Scientist: The surface this nanobody covers is a helical face of an MIT domain-containing protein from Xylariaceae.

The target sequence is: MPLSSKATLSMALAKARTAVQLDQAKYHDGARRYYDEVVVLLERVIARASKENDIKKLQTIQQSYKDRIQEIDELLAKA

The starting nanobody is: QVQLVESGGGSVQAGGSLRLSCAASGNASSLYRMGWFRQGPGKEREGVASIRIIIGLTYYTDSVKGRFTISQDNAKNTIYLQMNSLKPEDTAMYFCAGDETDIYGGLLRPGGLYWGRGTQVTVSS

Predicted complex (target, then binder):
């Protein structure tokens, strides 16, 4: 059985907390992997959402993690 | 445009605590980072703490690590600075700042920032 939207969101938030902890410690490869999982889980929640305001809020949150993934990729390319 | 309004300043004895707030209004969603600067008597303005909005990455100047905590409430477009174990050296005008640029981590740099008017923090011996 697939996870509910609430359970999927809860998992995404837990992974986001881990990603930020790794990012804060400058373990960028690990952080990037967790951020990517957050993006994927949020896409599933967005796909099931019916209210336009909820979709917009989720997309804004998801975009912030996508932006950080891009920043990490740029950091690693310059290293 | 973005407007920043600080609150929570005041006078306290050494060892005390204060919590500053900074509410962002206008096009607040354009900010990638927010933070705090301070300017003590006869000193240059210095960065204190910063936070990457939504994600929550934080940075602190060395003299406040372990004593100050920056946090955010994105529903209210507000950041906070919890200041514990205050010292007379922390006496300063504290300014909230906002940054629309997409830069790598660290404290905010002066230049191109939105600024609040400041709130005074005074720590007596």
């Amino acid at each position: 059985m697939p996870l509910s939207s609430k359970a999927t969101l809860s998992m995404a938030l837990a992974k986001a907390r881990t990603a930020v902890q790794l990012d804060q410690a400058k373990y960028h490869d690990g952080a990037r992997r967790y951020y990517d999982e957050v993006v994927v889980l949020l896409e599933r929640v967005i796909a099931r959402a019916s209210k336009e305001n909820d979709i917009k809020k989720l997309q804004t949150i998801q975009q912030s993690y996508k932006d950080r993934i891009q920043e990490i990729d740029e950091l690693l390319a310059k290293a | 445009q973005v407007q920043l309004v600080e609150s929570g300043g005041g006078s306290v004895q050494a060892g005390g605590s204060l919590r500053l707030s900074c509410a962002a209004s206008g096009n607040a969603s354009s900010l990638y980072r927010m933070g705090w600067f301070r300017q003590g008597p006869g000193k240059e303005r210095e960065g204190v703490a910063s936070i990457r909005i939504i994600i929550g990455l934080t940075y602190y100047t060395d003299s406040v690590k372990g004593r100050f905590t920056i946090s955010q409430d994105n529903a209210k477009n507000t950041i906070y600075l919890q200041m514990n174990s205050l010292k007379p050296e922390d006496t300063a005008m504290y300014f909230c700042a906002g940054d629309e640029t997409d830069i790598y981590g660290g404290l905010l740099r002066p230049g191109g920032l939105y600024w609040g008017r400041g709130t005074q923090v005074t720590v007596s011996s």

How do they meet?

Colleague: Mostly through the binder's CDR2 loop, with Tyr104 of CDR3 alongside, numbering sequentially rather than by an antibody scheme. All structures and binding effects here are computed predictions, not experimental findings. Each variant carries substitutions in the binder and is compared with the baseline, the best design so far.

Scientist: Is p.Arg52Lys + p.Ile55Val + p.Tyr104Val bad news for binding?

Colleague: Yes, it's predicted to be. In the baseline, Arg52 forms a salt bridge with target Glu71, Ile55 rests against target Ser64, Tyr65 and Arg68, and Tyr104 covers target Glu71 and Leu75. The variant has no reliable placement, and no single substitution can be blamed.

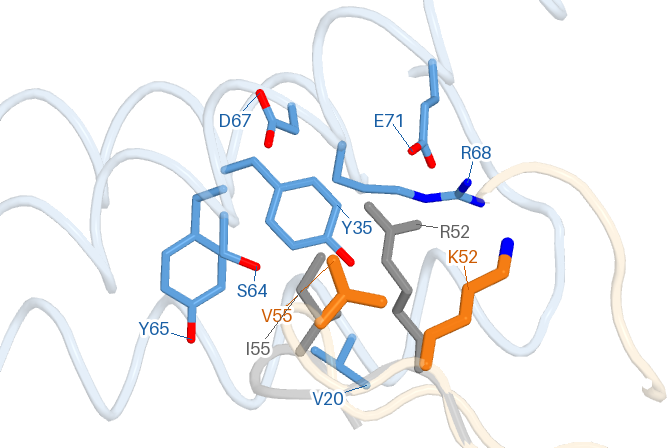
Binder p.Ile55Val + p.Arg52Lys overlaid on the baseline pose, with old side chains gray, new ones orange and target residues, including Tyr65, Arg68 and Glu71, blue. Throughout, dashed lines are the polar contacts of just the one model drawn; the text follows the consensus of the predictions, so the two can differ.

Scientist: Does p.Leu57Ile improve binding?

Colleague: No, predicted binding worsens. Leu57 lies against target Asp23, Gln24 and Arg68. Isoleucine is similarly hydrophobic but branches nearer the backbone, and the pose becomes uncertain, suggesting that shape matters here.

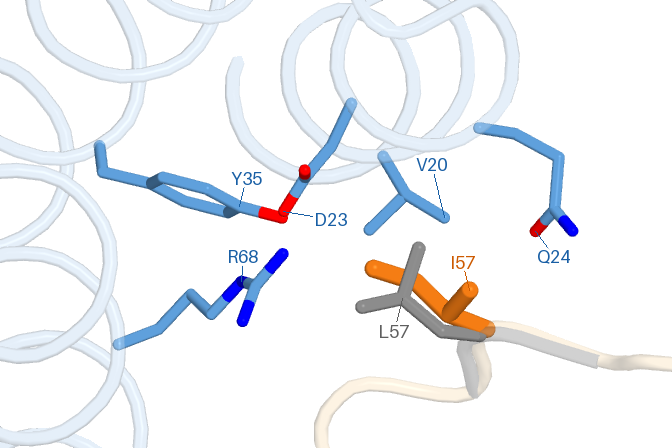
Binder p.Leu57Ile overlaid near target Asp23, Gln24 and Arg68.

Scientist: Good or bad for binding: p.Ile53Ser?

Colleague: Neither, in the prediction. Both residues only graze target Ser64, which may explain the tolerance. Binder Thr58 gains a hydrogen bond to target Gln24 without evident benefit, so the baseline stays.

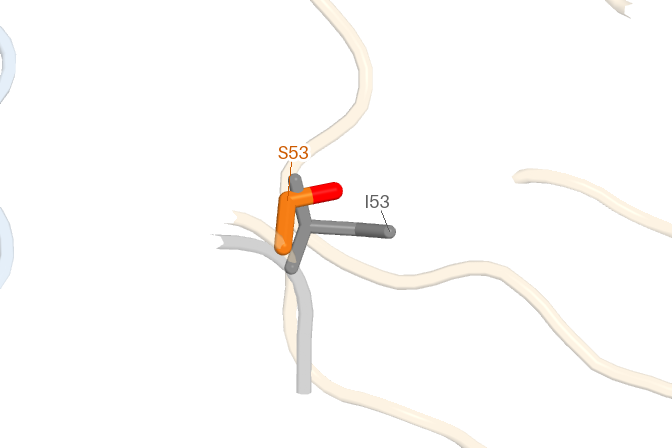
Binder p.Ile53Ser, with no target residue close enough to draw.

Scientist: Is p.Arg52Tyr + p.Leu57Asp + p.Thr58Ser bad news?

Colleague: Yes, modelled binding is worse, with no convincing pose. Tyrosine cannot keep the salt bridge to target Glu71, and aspartate would bring negative charge near target Asp23. Either might hurt, but their effects are entangled with that of Ser58.

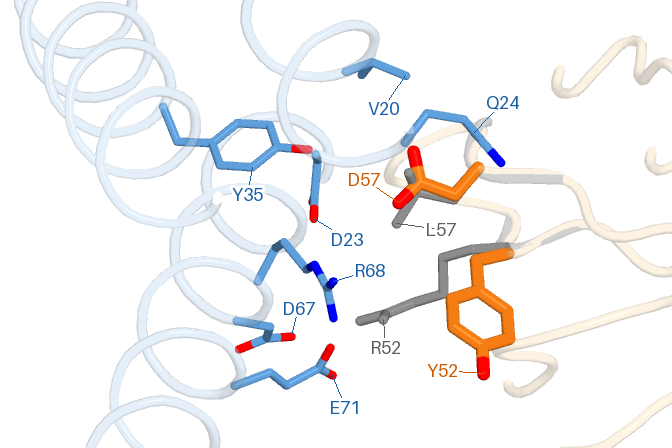
Binder p.Leu57Asp + p.Arg52Tyr overlaid near target Asp23, Arg68 and Glu71.

Scientist: Does p.Arg52Leu improve binding?

Colleague: No, it's predicted to weaken it, and the binder's position becomes unclear. Leucine has no positive charge to pair with target Glu71, so this lone substitution suggests that the salt bridge helps anchor the loop.

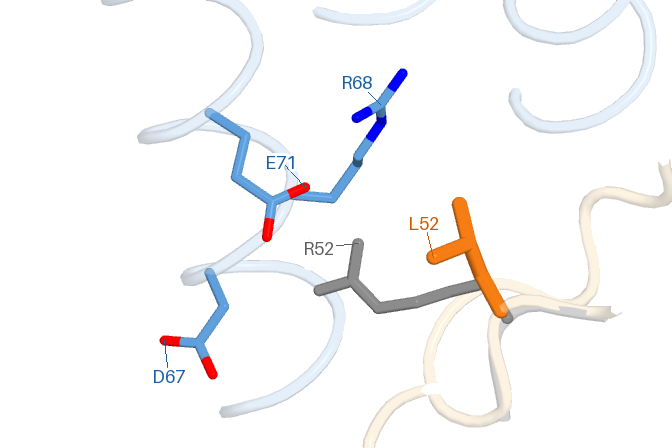
Binder p.Arg52Leu overlaid near target Asp67, Arg68 and Glu71.

Scientist: Good or bad: p.Ile54Leu?

Colleague: Bad, by prediction. Ile54 sits against target Ser64, whereas leucine yields no dependable complex. The two are isomers, so the location of the branch probably matters for fit or loop shape.

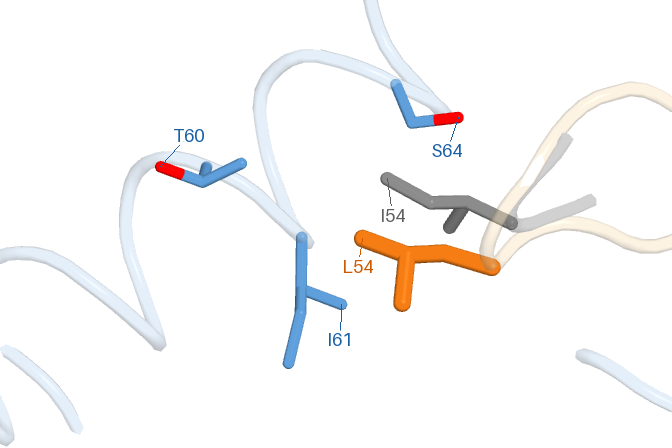
Binder p.Ile54Leu beside target Thr60, Ile61 and Ser64.

Scientist: Is p.Tyr32Phe + p.Gly56Thr + p.Tyr104Glu bad news?

Colleague: Yes, computed binding suffers and the pose is unresolved. Binder Tyr32 and Gly56 only brush target Asp67 and Gln24, respectively. Glu104 could repel target Glu71, though losing glycine's flexibility or the Tyr32 hydroxyl might also contribute.

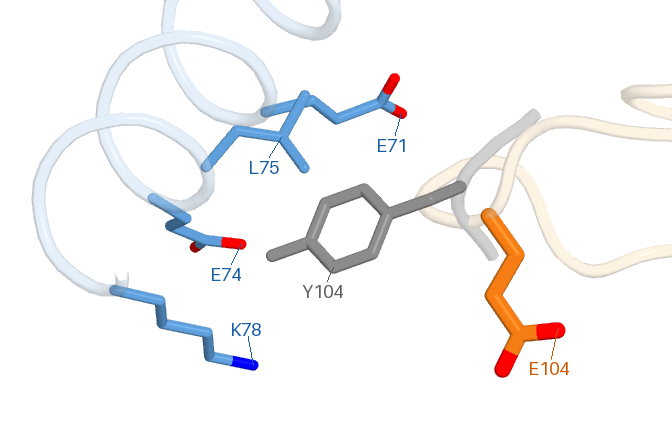
Binder p.Tyr104Glu overlaid near target Glu71, Glu74 and Leu75.

Scientist: Does p.Tyr104Phe improve binding?

Colleague: No, expected binding is worse. Phenylalanine keeps the ring that meets target Glu71 and Leu75, dropping only the hydroxyl, yet no trustworthy pose emerges. The contacts don't explain why.

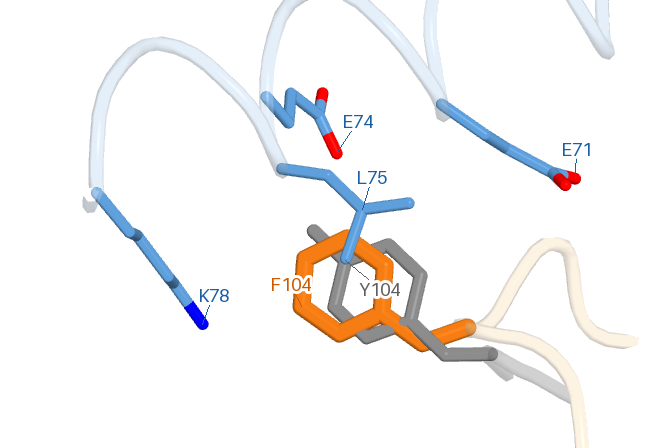
Binder p.Tyr104Phe beside target Glu71, Leu75 and Lys78.

Scientist: Good or bad: p.Leu57Asn?

Colleague: Bad for predicted binding, with the placement in doubt. Target Asp23, Gln24 and Arg68 have polar tips, but their carbon stems may suit leucine better than a polar amide.

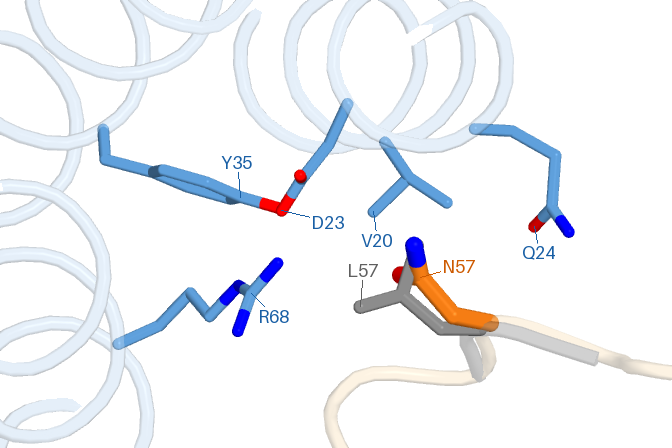
Binder p.Leu57Asn overlaid near target Asp23, Gln24 and Arg68.

Scientist: Is p.Arg52Ser + p.Ile53Glu + p.Tyr104Leu bad news?

Colleague: Yes, the prediction is worse and gives no clear arrangement. Both the arginine and the aromatic ring facing target Glu71 disappear while an acid is added, so the cause can't be isolated.

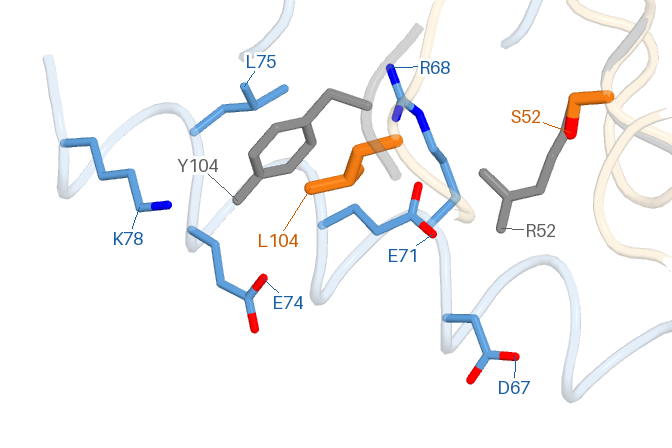
Binder p.Tyr104Leu + p.Arg52Ser overlaid near target Arg68, Glu71 and Leu75.

Scientist: Does p.Ile55Leu improve binding?

Colleague: No, modelled binding declines. Ile55 nestles against target Ser64, Tyr65 and Arg68. Leucine offers the same volume in another shape and leaves the pose uncertain, hinting at a close fit.

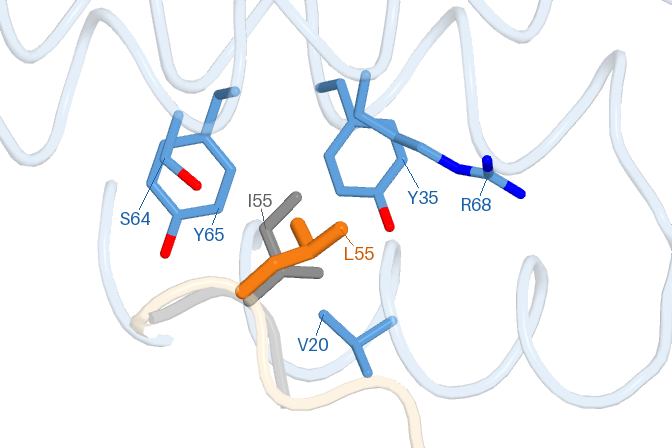
Binder p.Ile55Leu beside target Ser64, Tyr65 and Arg68.

Scientist: Good or bad: p.Ile55Val on its own?

Colleague: Bad, the prediction says, again without a reliable pose. Valine keeps isoleucine's branching but is a carbon shorter, so filling that patch of the target seems to need reach as well as shape.

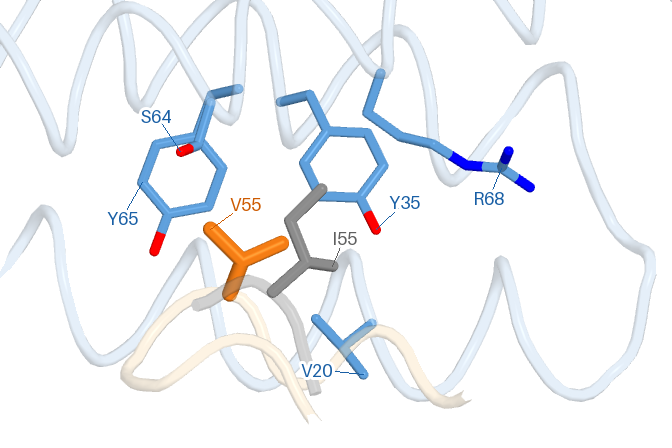
Binder p.Ile55Val beside target Ser64, Tyr65 and Arg68.

Scientist: Is p.Thr58Ser alone bad news?

Colleague: No, it's predicted to be neither good nor bad. The backbone hydrogen bond to target Gln24 survives, and threonine's methyl group appears dispensable.

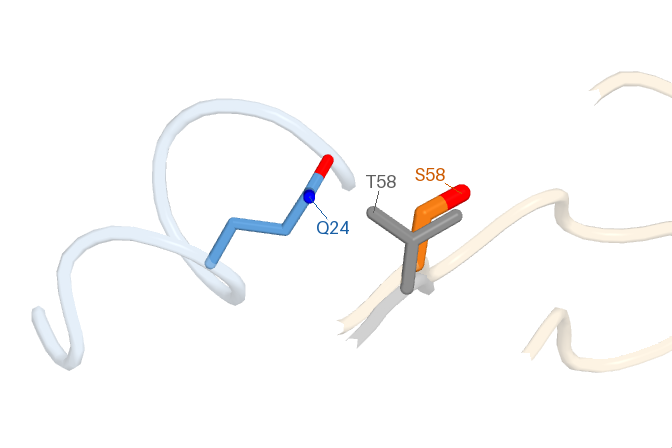
Binder p.Thr58Ser beside target Gln24.

Scientist: Does p.Thr58Gln improve binding?

Colleague: No, it's roughly neutral in the model. The same bond to target Gln24 persists with a longer side chain, as one would expect of a main-chain contact. The starting design remains the baseline.

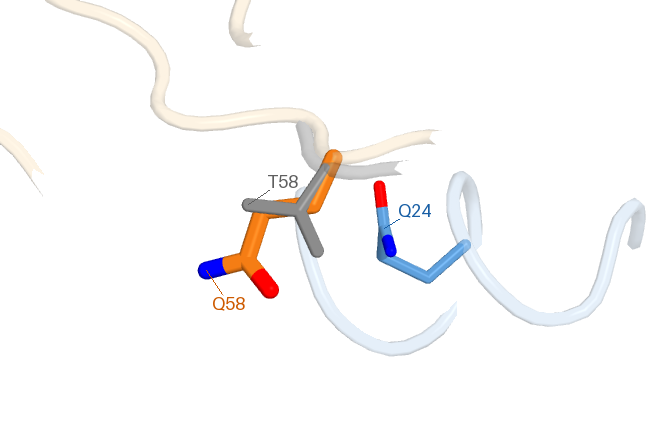
Binder p.Thr58Gln beside target Gln24.

Scientist: Good or bad: p.Tyr104Pro?

Colleague: Good: predicted binding improves, and this becomes the baseline. Tyrosine's packing against target Glu71 and Leu75 gives way to glancing contact with target Arg68 and Glu71. Lighter contact doesn't explain a gain, but proline restricts the backbone and may favor a suitable CDR3 shape.

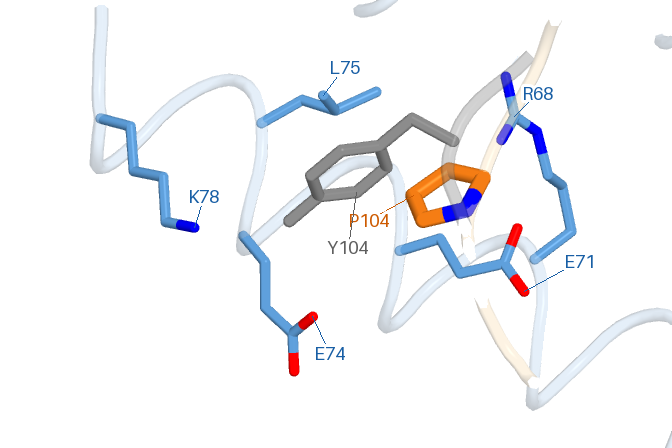
Binder p.Tyr104Pro beside target Arg68, Glu71 and Leu75.

Scientist: Is p.Ile55Pro bad news?

Colleague: Yes, computed binding is worse. In this baseline Ile55 touches target Tyr35 as well as Ser64, Tyr65 and Arg68. Proline gives no credible pose, perhaps because it lacks that reach or distorts CDR2.

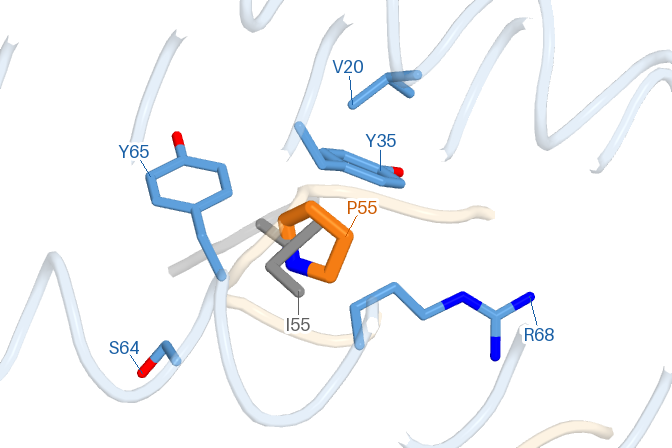
Binder p.Ile55Pro beside target Tyr35, Ser64, Tyr65 and Arg68.

Scientist: Does p.Tyr32Leu improve binding?

Colleague: Yes, the predicted gain is large, and it joins Pro104 in the baseline. Tyr32, in CDR1, only skims target Asp67, and leucine makes no lasting target contact, so the effect is probably indirect, through CDR3. There, binder Ile103 now leans on target Asp67, and binder Asp102 gains a hydrogen bond to target Ser64. Asp102 also exchanges one like-charged neighbor, target Glu71, for another, Asp67.

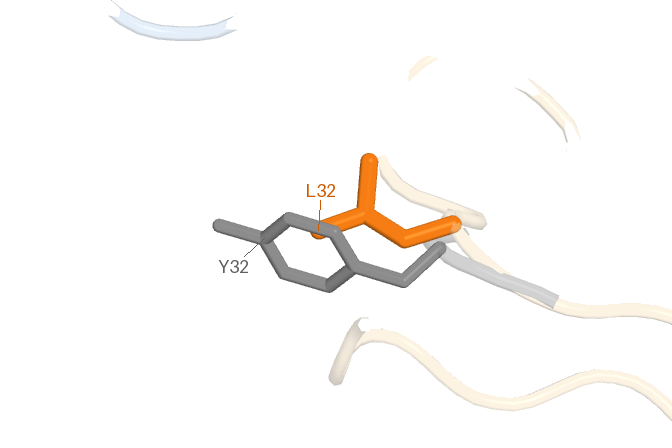
Binder p.Tyr32Leu, with the old binder overlaid on the new pose and no target residue close enough to draw.

Scientist: Good or bad: p.Ile103Pro + p.Leu108Met + p.Leu113Ala?

Colleague: Good, by prediction, and all three CDR3 substitutions are kept. None of the new residues touches the target consistently, and Ile103's contact with target Asp67 goes, while binder Pro104 settles against target Glu71. Binder Asp102 loses both its bond to target Ser64 and its closeness to the like charge of Asp67, and binder Gly105 loses a backbone hydrogen bond to target Glu71. Reduced repulsion or a reshaped loop may outweigh the lost bonds, but no one substitution earns the credit.

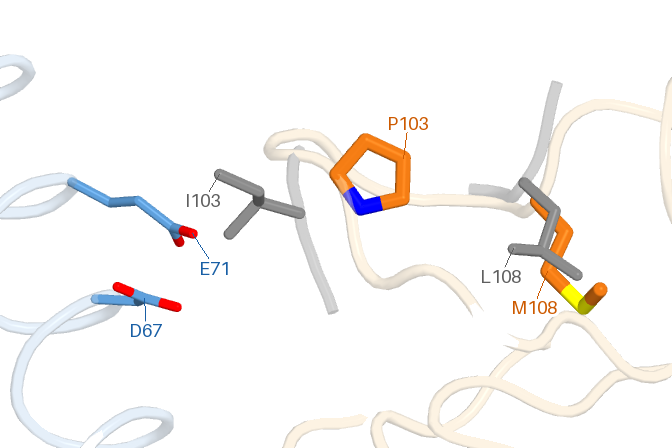
Binder p.Ile103Pro + p.Leu108Met with target Asp67 and Glu71.

Scientist: Is p.Leu57Tyr bad news?

Colleague: Yes, predicted binding is far worse, and the binder can't be placed reliably. The bulky ring may not fit where leucine meets target Asp23, Gln24 and Arg68. Leu57 stays.

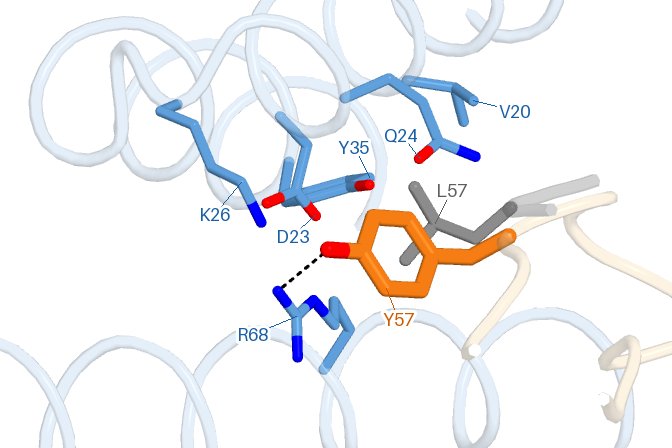
Binder p.Leu57Tyr beside target Asp23, Gln24 and Arg68.

Scientist: Which design comes out best overall?

Colleague: The one carrying p.Tyr32Leu + p.Ile103Pro + p.Tyr104Pro + p.Leu108Met + p.Leu113Ala. It is predicted to bind far better than the start, with a confidently modelled interface.

Its sequence is: QVQLVESGGGSVQAGGSLRLSCAASGNASSLLRMGWFRQGPGKEREGVASIRIIIGLTYYTDSVKGRFTISQDNAKNTIYLQMNSLKPEDTAMYFCAGDETDPPGGLMRPGGAYWGRGTQVTVSS

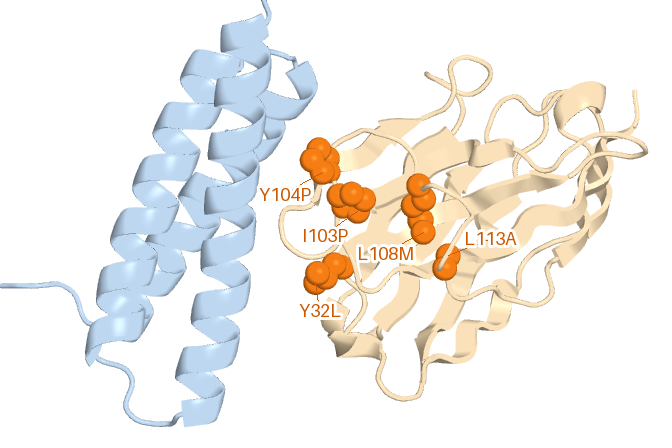
The final complex, with the target pale blue, the binder pale orange and side chains that differ from the start as orange spheres.

Scientist: So what does this target want from a binder?

Colleague: The predictions favor an interface carried by CDR2. Arg52 supplies a salt bridge to target Glu71, despite lying near the like charge of target Arg68. Precisely shaped aliphatic side chains do the packing: Ile54 against target Ile61 and Ser64, Ile55 against target Ser64, Tyr65 and Arg68, and Leu57 against target Asp23, Gln24 and Arg68. Binder position 58 bonds to target Gln24 through the backbone and accepts threonine, serine or glutamine, while position 53 tolerates serine.

Elsewhere in the binder, they favor leucine at 32, proline at 104 against target Glu71, and Pro103, Met108 and Ala113 as a set, possibly for loop shape more than direct contact. They disfavor leucine at 52, phenylalanine at 104, a shorter side chain or proline at 55, asparagine or especially tyrosine at 57, and even swapping isoleucine and leucine at 54, 55 or 57.